# Design review of a minibinder against a Lactobacillaceae nucleotide pyrophosphohydrolase

The target was a nucleotide pyrophosphohydrolase from Lactobacillaceae.

Target sequence: MSTETEKVIADLIAFRDQRQWQDFHTLTNLSRALGLEASEVEKIFLWKENDQALTQQDKTELKFELADVLTYAYYMCEKLKVDPNEIVEAKLAQNKKRHWQFEQKRGTK

Starting binder sequence: SRKIEILKEFLAKAEAFRKDPNGDPDDLQKLANEVAEFLAKNFASGQISAIAIRNLPPPKASPVARRRMVRKIEVRSEFYLDEALAAQ

Predicted complex (target, then binder):
Amino acid sequence: MSTETEKVIADLIAFRDQRQWQDFHTLTNLSRALGLEASEVEKIFLWKENDQALTQQDKTELKFELADVLTYAYYMCEKLKVDPNEIVEAKLAQNKKRHWQFEQKRGTK
Amino acid sequence: SRKIEILKEFLAKAEAFRKDPNGDPDDLQKLANEVAEFLAKNFASGQISAIAIRNLPPPKASPVARRRMVRKIEVRSEFYLDEALAAQ
């Protein structure tokens, strides 16, 4: 795990522990929190036809909600004892092995 | 049930704040505190939702903070309302 990623996770754990919230951070609860934050991201776009309809205020809110999504994903990764970058890279490598079928169909459109 | 009616009231109040940008931010903060306390006491996953609300800056800090507070209340109240309705 990179030093920067280790620092972010350590800071998140320190914040959790300072507030004495360890017992609320079950994987089940973190999954619920992750899903709810993801719903907030989606709700920003509810009445937007395209990216040009986003105001600067919308973009600032999007950054905050993405930070919340990443925060809960990082808490889950820490609980699973996995590096979030490593699992993303591993899945990307798998996806690259299967891309030939998907890219042929997308290329003809 | 009483939980369903309370959650519907939370949603109606949050909608009023969303539609009126001049709504008193201290009243919005009081609503947020009430929602957080209710969720923590009444639902198995409610404490992590209460934490999400309590971690926000106060609504008076900025228009962004205000819109985020309204959205957190709405999304969570909708989720637990749907959960409570499904349990009937």
């Amino acid at each position: 795990m990179s030093t920067e990623t280790e620092k972010v996770i350590a800071d998140l754990i320190a914040f959790r522990d300072q507030r004495q919230w360890q017992d609320f951070h079950t994987l089940t609860n973190l999954s619920r929190a992750l899903g709810l934050e993801a719903s907030e991201v989606e709700k920003i776009f509810l009445w937007k036809e395209n990216d040009q309809a986003l105001t600067q205020q919308d973009k600032t809110e999007l950054k905050f909600e993405l930070a919340d999504v990443l925060t809960y994903a990082y808490y889950m990764c820490e609980k699973l004892k996995v590096d979030p970058n490593e699992i993303v890279e591993a899945k990307l490598a798998q996806n690259k092995k299967r891309h030939w079928q998907f890219e042929q169909k997308r290329g003809t459109k | 049930s009483r939980k369903i009616e309370i959650l519907k009231e939370f949603l109606a109040k949050a909608e009023a704040f969303r539609k009126d940008p001049n709504g008193d931010p201290d009243d919005l903060q009081k609503l947020a505190n009430e929602v957080a306390e209710f969720l923590a006491k009444n639902f198995a996953s409610g404490q992590i939702s209460a934490i999400a609300i309590r971690n926000l800056p106060p609504p008076k800090a900025s228009p962004v903070a205000r819109r985020r507070m309204v959205r957190k209340i709405e999304v969570r109240s909708e989720f637990y309302l749907d959960e409570a309705l499904a349990a009937q």

Nothing was measured in a lab: every structure and every effect described here came from computational prediction.

Mutant 1. The starting design, as the current lead, received I48->T and F79->M. I48, on helix 3, had rested against target N29 and A33, and F79, on helix 4, against target R32 and L36. The pair gave a predicted loss. T48 kept only the N29 contact, while M79 retained both partners. Elsewhere, binder N55 left target F15 and binder R71 lost its salt bridge to target E40. The smaller, more polar threonine may have filled its site less well, though neither mutation was tested alone.

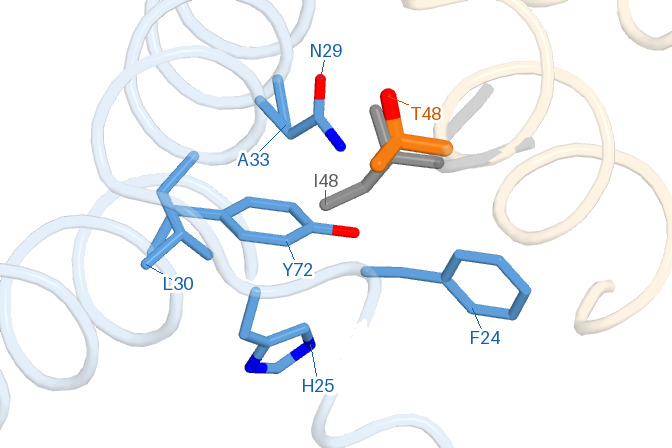
I48->T among target F24, H25, N29, L30, A33 and Y72, with the old side chain in gray, the new one in orange and target residues in blue. Each close-up shows one of several predicted models, with close polar atoms joined by dashes; some don't hold up in repeat predictions, and the text doesn't count them.

Mutant 2. R68->L and R76->P replaced two arginines on binder helix 4. R68 had lain against target F64 and formed salt bridges with E65 and D68, while R76 had touched target L36 and paired with E37 and E40. Computed binding went down sharply, and the binder could not be placed reliably. Two charges facing an acidic surface were gone, and proline probably disturbed the helix as well.

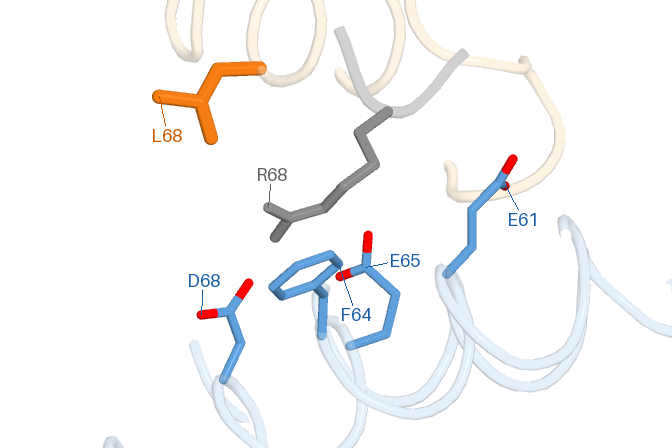
R68->L, laid onto the earlier design's pose, beside target E61, F64, E65 and D68.

Mutant 3. R67->A trimmed a helix 4 side chain that had touched target Q57 and formed salt bridges with D58 and E61. It was predicted to be neutral and was not kept. A67 only grazed target Q57 and E61. Binder R71 also lost its bridge to target E40, and binder K72 its bridges to E65 and D68, while gaining packing against E40. The R67 charge pairs seemed dispensable, perhaps because water competed with them.

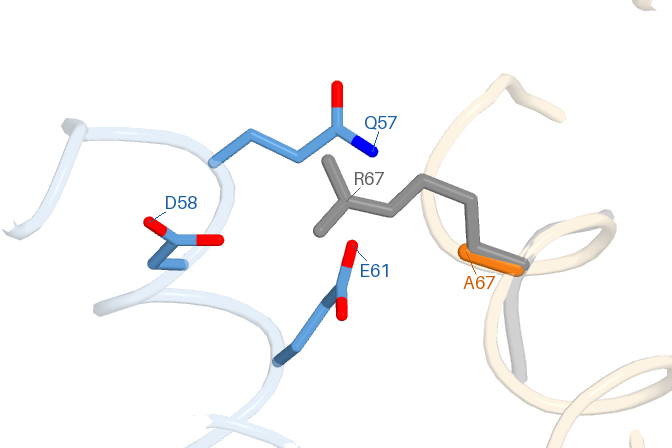
R67->A beside target Q57, D58 and E61.

Mutant 4. E74->Y put an aromatic ring on helix 4 where glutamate had formed a salt bridge with target K43. The result was a large predicted loss. Y74 leaned against K43, and binder R18 gained a contact with target W47. This packing apparently could not replace a negative charge opposite the lysine.

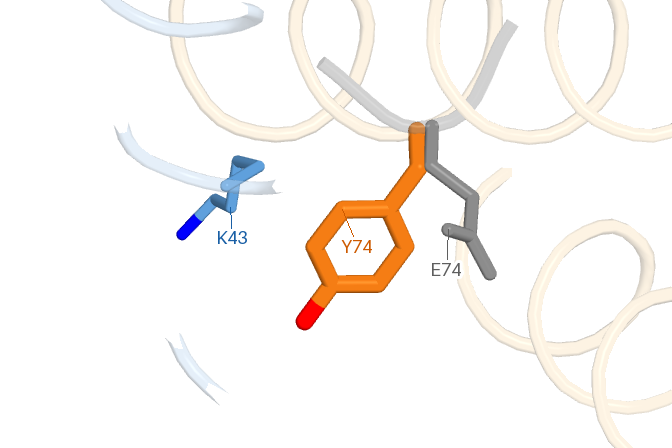
E74->Y next to target K43.

Mutant 5. R68->K and R71->E were combined on helix 4. R68 had engaged target F64, E65 and D68, and R71 had lain along target K43 and I44 while bridging to E40, E61 and E65. The combination was predicted to be strongly deleterious, with no dependable bound structure. A glutamate facing three target carboxylates was a likely cause, so whether lysine could serve at binder position 68 remained open.

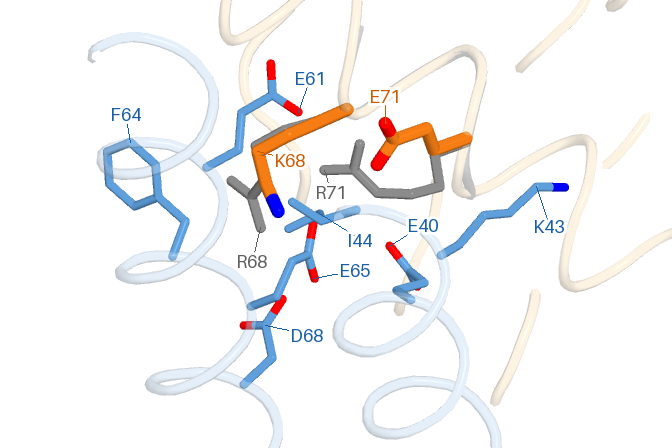
R71->E and R68->K, laid onto the earlier design's pose, with target E40, K43, I44, E61, F64, E65 and D68.

Mutant 6. R68->L was made alone, replacing the arginine that had covered target F64 and paired with E65 and D68. Computed binding fell steeply, and the binder's placement became uncertain. This mutation was therefore damaging even without the proline of mutant 2, probably because leucine offered nothing to the two carboxylates.

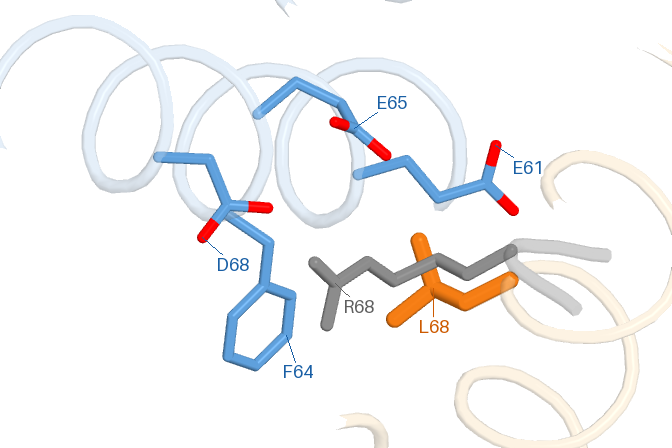
R68->L near target E61, F64, E65 and D68.

Mutant 7. I73->L altered a helix 4 residue that had made no consistent contact with the target. It was predicted to be deleterious. L73 made none either. Binder K72 and E74 gained packing, while R71 and K72 gave up the same salt bridges as in the neutral mutant 3. The contacts therefore did not explain this result.

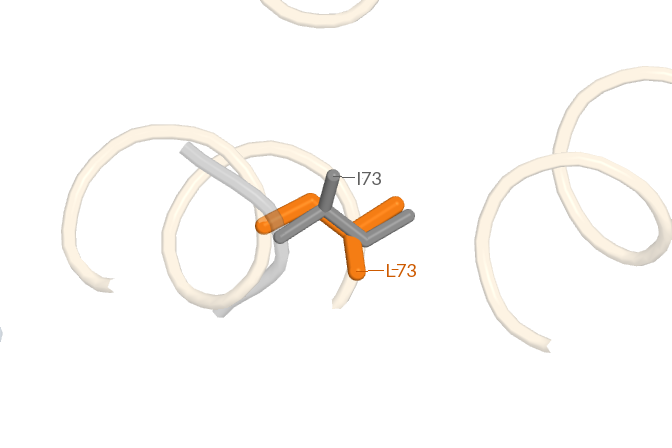
I73->L, with no target residue close enough to be drawn.

Mutant 8. Y80->F and E83->Q changed the far end of helix 4, where Y80 had brushed target R32 and E83 had formed a salt bridge with it. Computed binding went down. F80 had no lasting target contact, Q83 scarcely reached R32, and binder loop residue S45 stopped packing against it. A looser hold on this arginine plausibly contributed, but the effects of the missing charge and the missing hydroxyl could not be separated.

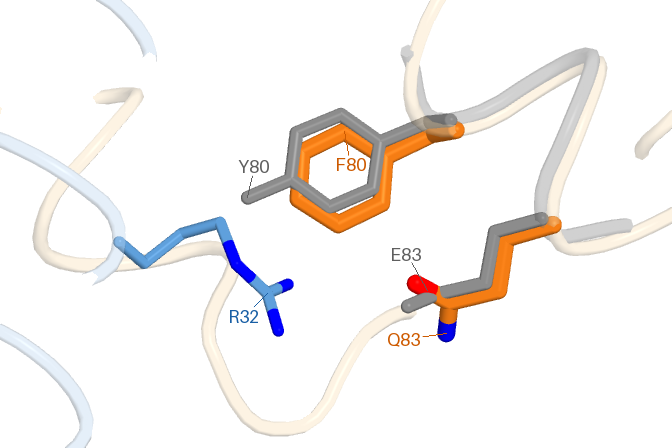
E83->Q and Y80->F beside target R32.

Mutant 9. R68->E reversed the charge of the helix 4 residue that had met target F64, E65 and D68. A large predicted loss followed, and no trustworthy complex emerged. Repulsion from the two target acids was the likely reason, consistent with the need for positive charge suggested by leucine at this position.

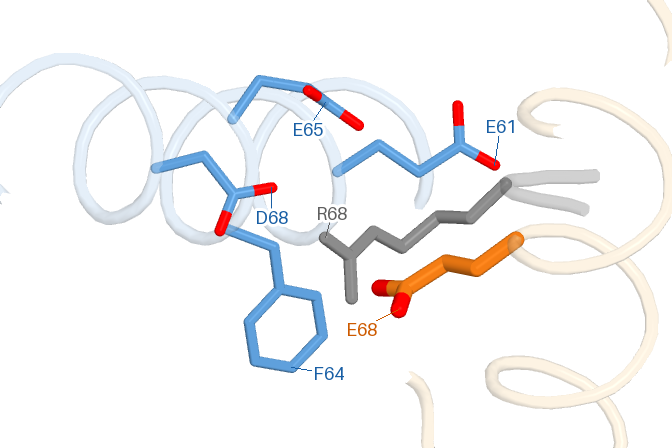
R68->E with target E61, F64, E65 and D68.

Mutant 10. Y80->D replaced a helix 4 tyrosine that had made only glancing contact with target R32. The mutation was predicted to be severely deleterious, leaving the binding mode unresolved. So light a contact did not explain the size of the effect. The ring may have supported the binder's own fold, and aspartate is also poorly suited to the body of a helix.

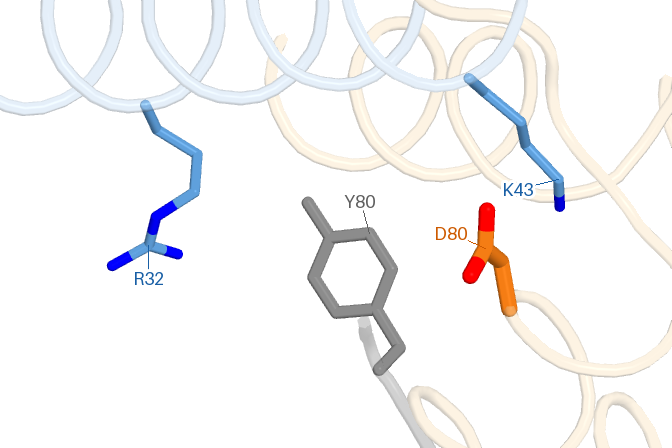
Y80->D, laid onto the earlier design's pose, with target R32 and K43.

Mutant 11. I48->Q put an amide on helix 3 where isoleucine had sat against target N29 and A33. Computed binding dropped greatly. Q48 formed a hydrogen bond with target Y72 but lost both packing contacts. Together with the threonine in mutant 1, this suggested that the site preferred nonpolar bulk, which one hydrogen bond could not replace.

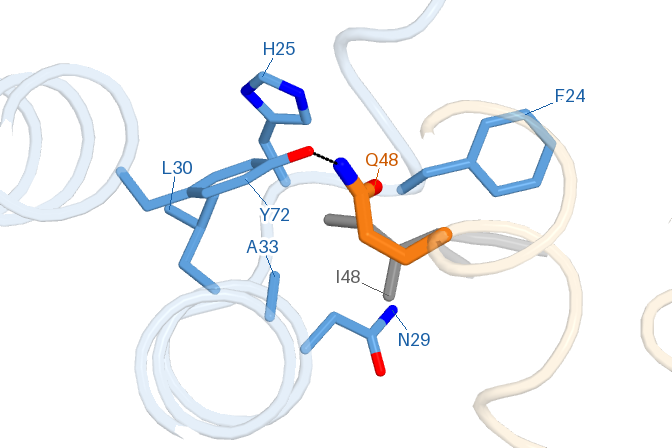
I48->Q among target F24, H25, N29, L30, A33 and Y72.

Mutant 12. I51->E on helix 3 was paired with P63->N on helix 4. I51 had rested on target W21 and F24, and P63 had just reached target Q57. The pair produced a predicted gain and became the current lead. E51 stayed against target W21 and added a hydrogen bond to H25. N63 formed one to target Q57, which binder V64 no longer packed against. Either new bond could have helped, and neither mutation was isolated.

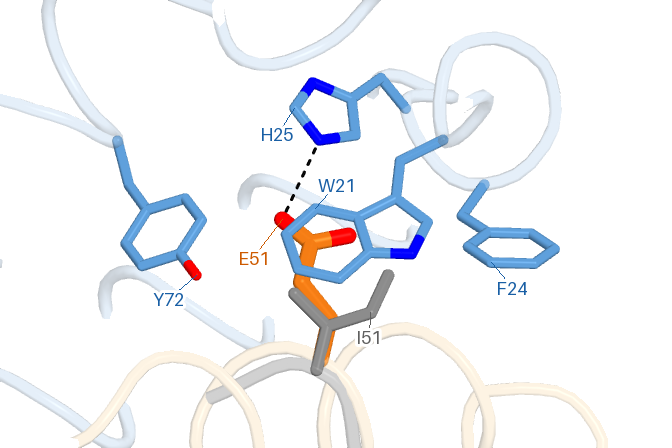
I51->E beside target W21, F24, H25 and Y72.

Mutant 13. The new lead received A52->G and K72->E. A52, on helix 3, had lightly touched target E37 and Y72, while K72, on helix 4, had bridged to target E37, E40, E65 and D68. The predicted loss was large, and no bound arrangement could be trusted. Placing an acid among four others was probably costly, and glycine may also have loosened helix 3.

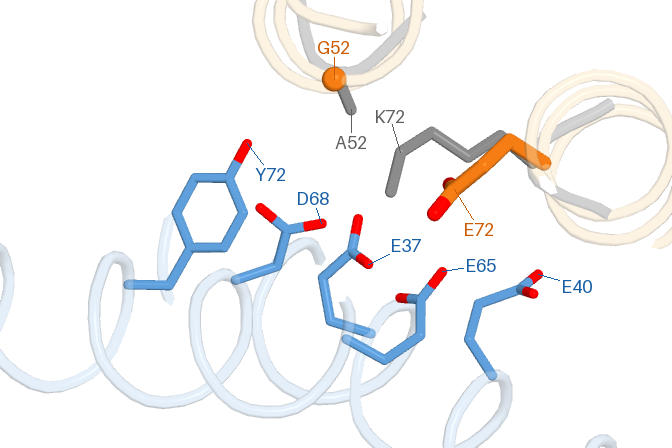
K72->E and A52->G with target E37, E40, E65, D68 and Y72.

Mutant 14. R68->L was made in the current lead, where the arginine still lay against target F64 and bridged to E65 and D68. It was predicted to be strongly deleterious. L68 packed against F64 and E65, but both bridges were gone. Binder R71 and K72 each lost a salt bridge too, and binder V75 left target L36. Since contact with F64 survived, the missing charge was the likelier explanation.

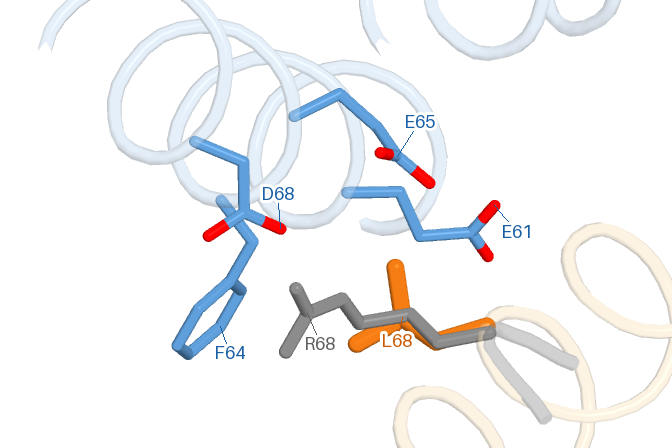
R68->L opposite target E61, F64, E65 and D68.

Mutant 15. E51->L and A52->L placed adjacent leucines on helix 3. E51 had touched target W21 and hydrogen bonded to H25, and A52 had skimmed target E37 and Y72. Computed binding went far down. L51 met target W21 and F24 without the hydrogen bond, and L52 pressed against target Y72. The added packing did not account for a loss, although crowding at binder position 52 or the missing bond to H25 might have.

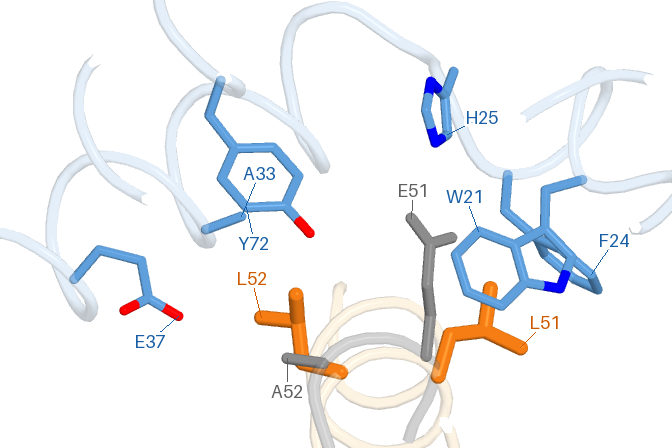
E51->L and A52->L among target W21, F24, H25, A33, E37 and Y72.

Mutant 16. E51->V and R67->Q changed one residue on each of helices 3 and 4. E51 had engaged target W21 and H25, and R67 target Q57, D58 and E61. The outcome was a predicted loss. V51 lay against target W21 and F24, Q67 kept only packing with target E61, and the hydrogen bonds from binder positions 51 and 63 both disappeared. Since R67->A had been neutral in the starting design, those bonds seemed a likelier cause than the lost salt bridges.

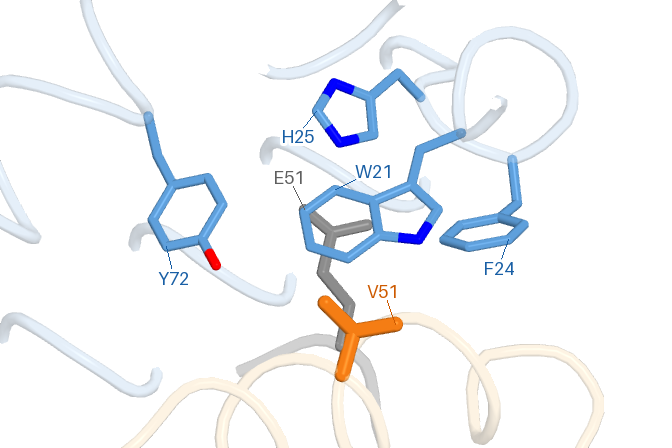
E51->V beside target W21, F24, H25 and Y72.

Mutant 17. Q47->M exchanged a helix 3 glutamine that had leaned on target F24. It was predicted to be beneficial, and this mutant became the current lead. M47 kept that contact, while binder E51 gained packing against F24 and a hydrogen bond to target Y72. Flexible, nonpolar methionine probably suited the aromatic ring better than an amide did, and may have helped seat E51.

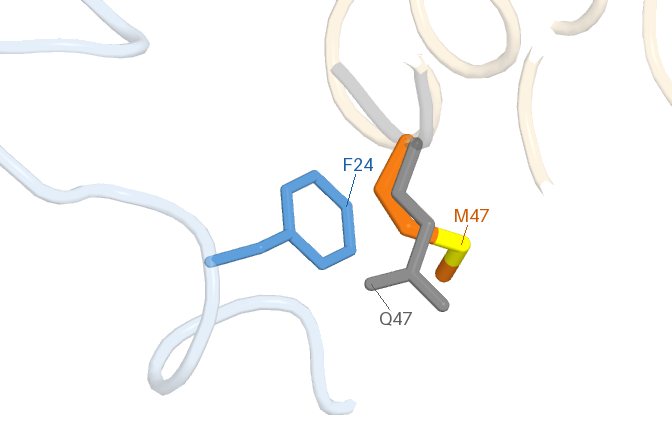
Q47->M next to target F24.

Mutant 18. S45->T and K72->L were added to that lead. Loop residue S45 had touched and hydrogen bonded to target R32, and K72 had paired with target E37, E40, E65 and D68. Computed binding fell heavily, and the prediction gave no reliable placement. Leucine among four carboxylates was a plausible cause, though branching at binder position 45 could have contributed.

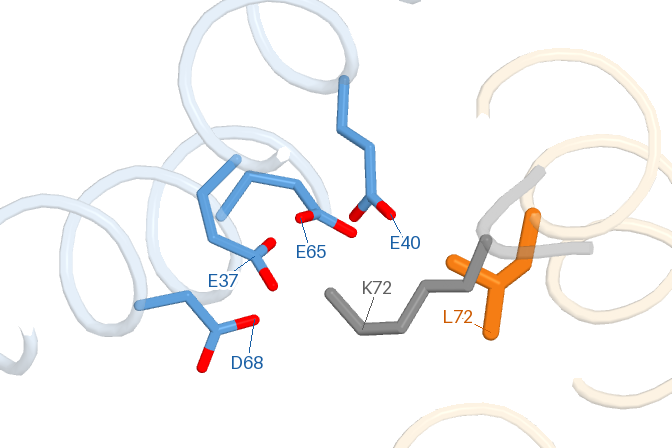
K72->L among target E37, E40, E65 and D68.

Mutant 19. K72->G removed the helix 4 side chain that had packed against target E40 and bridged to it and to E37, E65 and D68. This gave a predicted loss, and the current lead stood. G72 retained only a faint contact with E40, so the missing salt bridges were the likely cost. The effect was milder than in mutants 13 and 18, suggesting that a gap was easier to tolerate than a mismatched side chain, although both of those carried a second mutation.

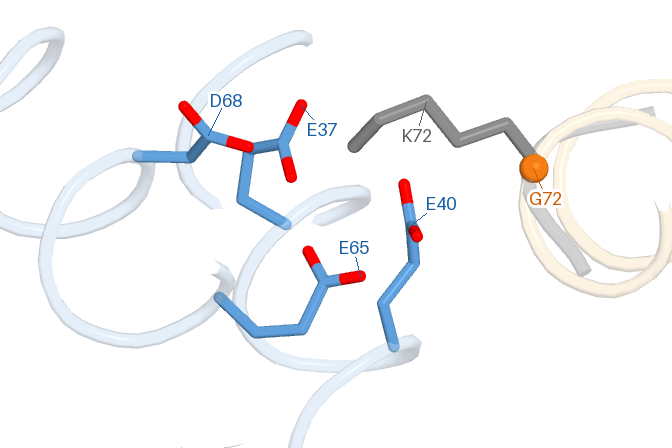
K72->G with target E37, E40, E65 and D68.

The best design overall was mutant 17. It carried Q47->M, I51->E and P63->N, with a confidently modelled interface and a large predicted gain over the start.

Final binder sequence: SRKIEILKEFLAKAEAFRKDPNGDPDDLQKLANEVAEFLAKNFASGMISAEAIRNLPPPKASNVARRRMVRKIEVRSEFYLDEALAAQ

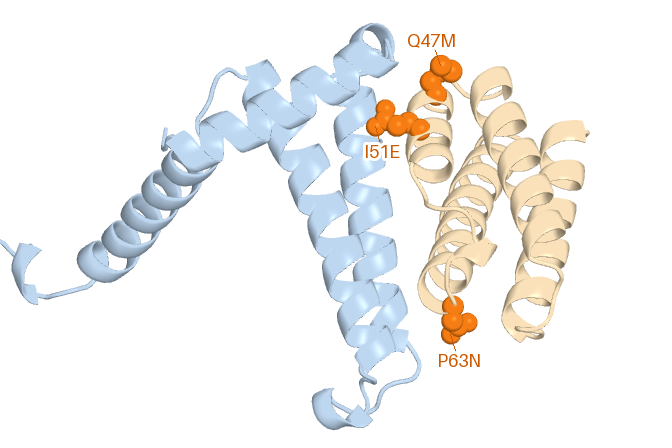
The whole final complex, with the target in pale blue, the binder in pale orange and side chains that differ from the start as orange spheres.

The predictions favored a helix presenting positive charge to target E37, E40, E61, E65 and D68, supplied here by binder R68, R71, K72 and R76. The evidence was strongest for R68 and also direct for K72, whereas R71 and R76 were changed only alongside R68. Binder R67 appeared dispensable. Beside this acidic patch, the preferred charge reversed: glutamate was favored at binder position 74, opposite target K43, and less certainly at position 83, opposite target R32.

On helix 3, the predictions favored methionine at position 47 against target F24, and isoleucine at 48 against target N29 and A33. Glutamate at binder position 51, hydrogen bonding to target H25 and Y72, was favored in company with asparagine at 63 on helix 4, which reached target Q57. The predictions argued against uncharged or acidic residues at binder positions 68 and 72, and against polar ones at 48. Binder A52, I73 and Y80 were best left alone despite their scant target contact, since every mutant that changed one of them, alone or in a pair, lowered computed binding.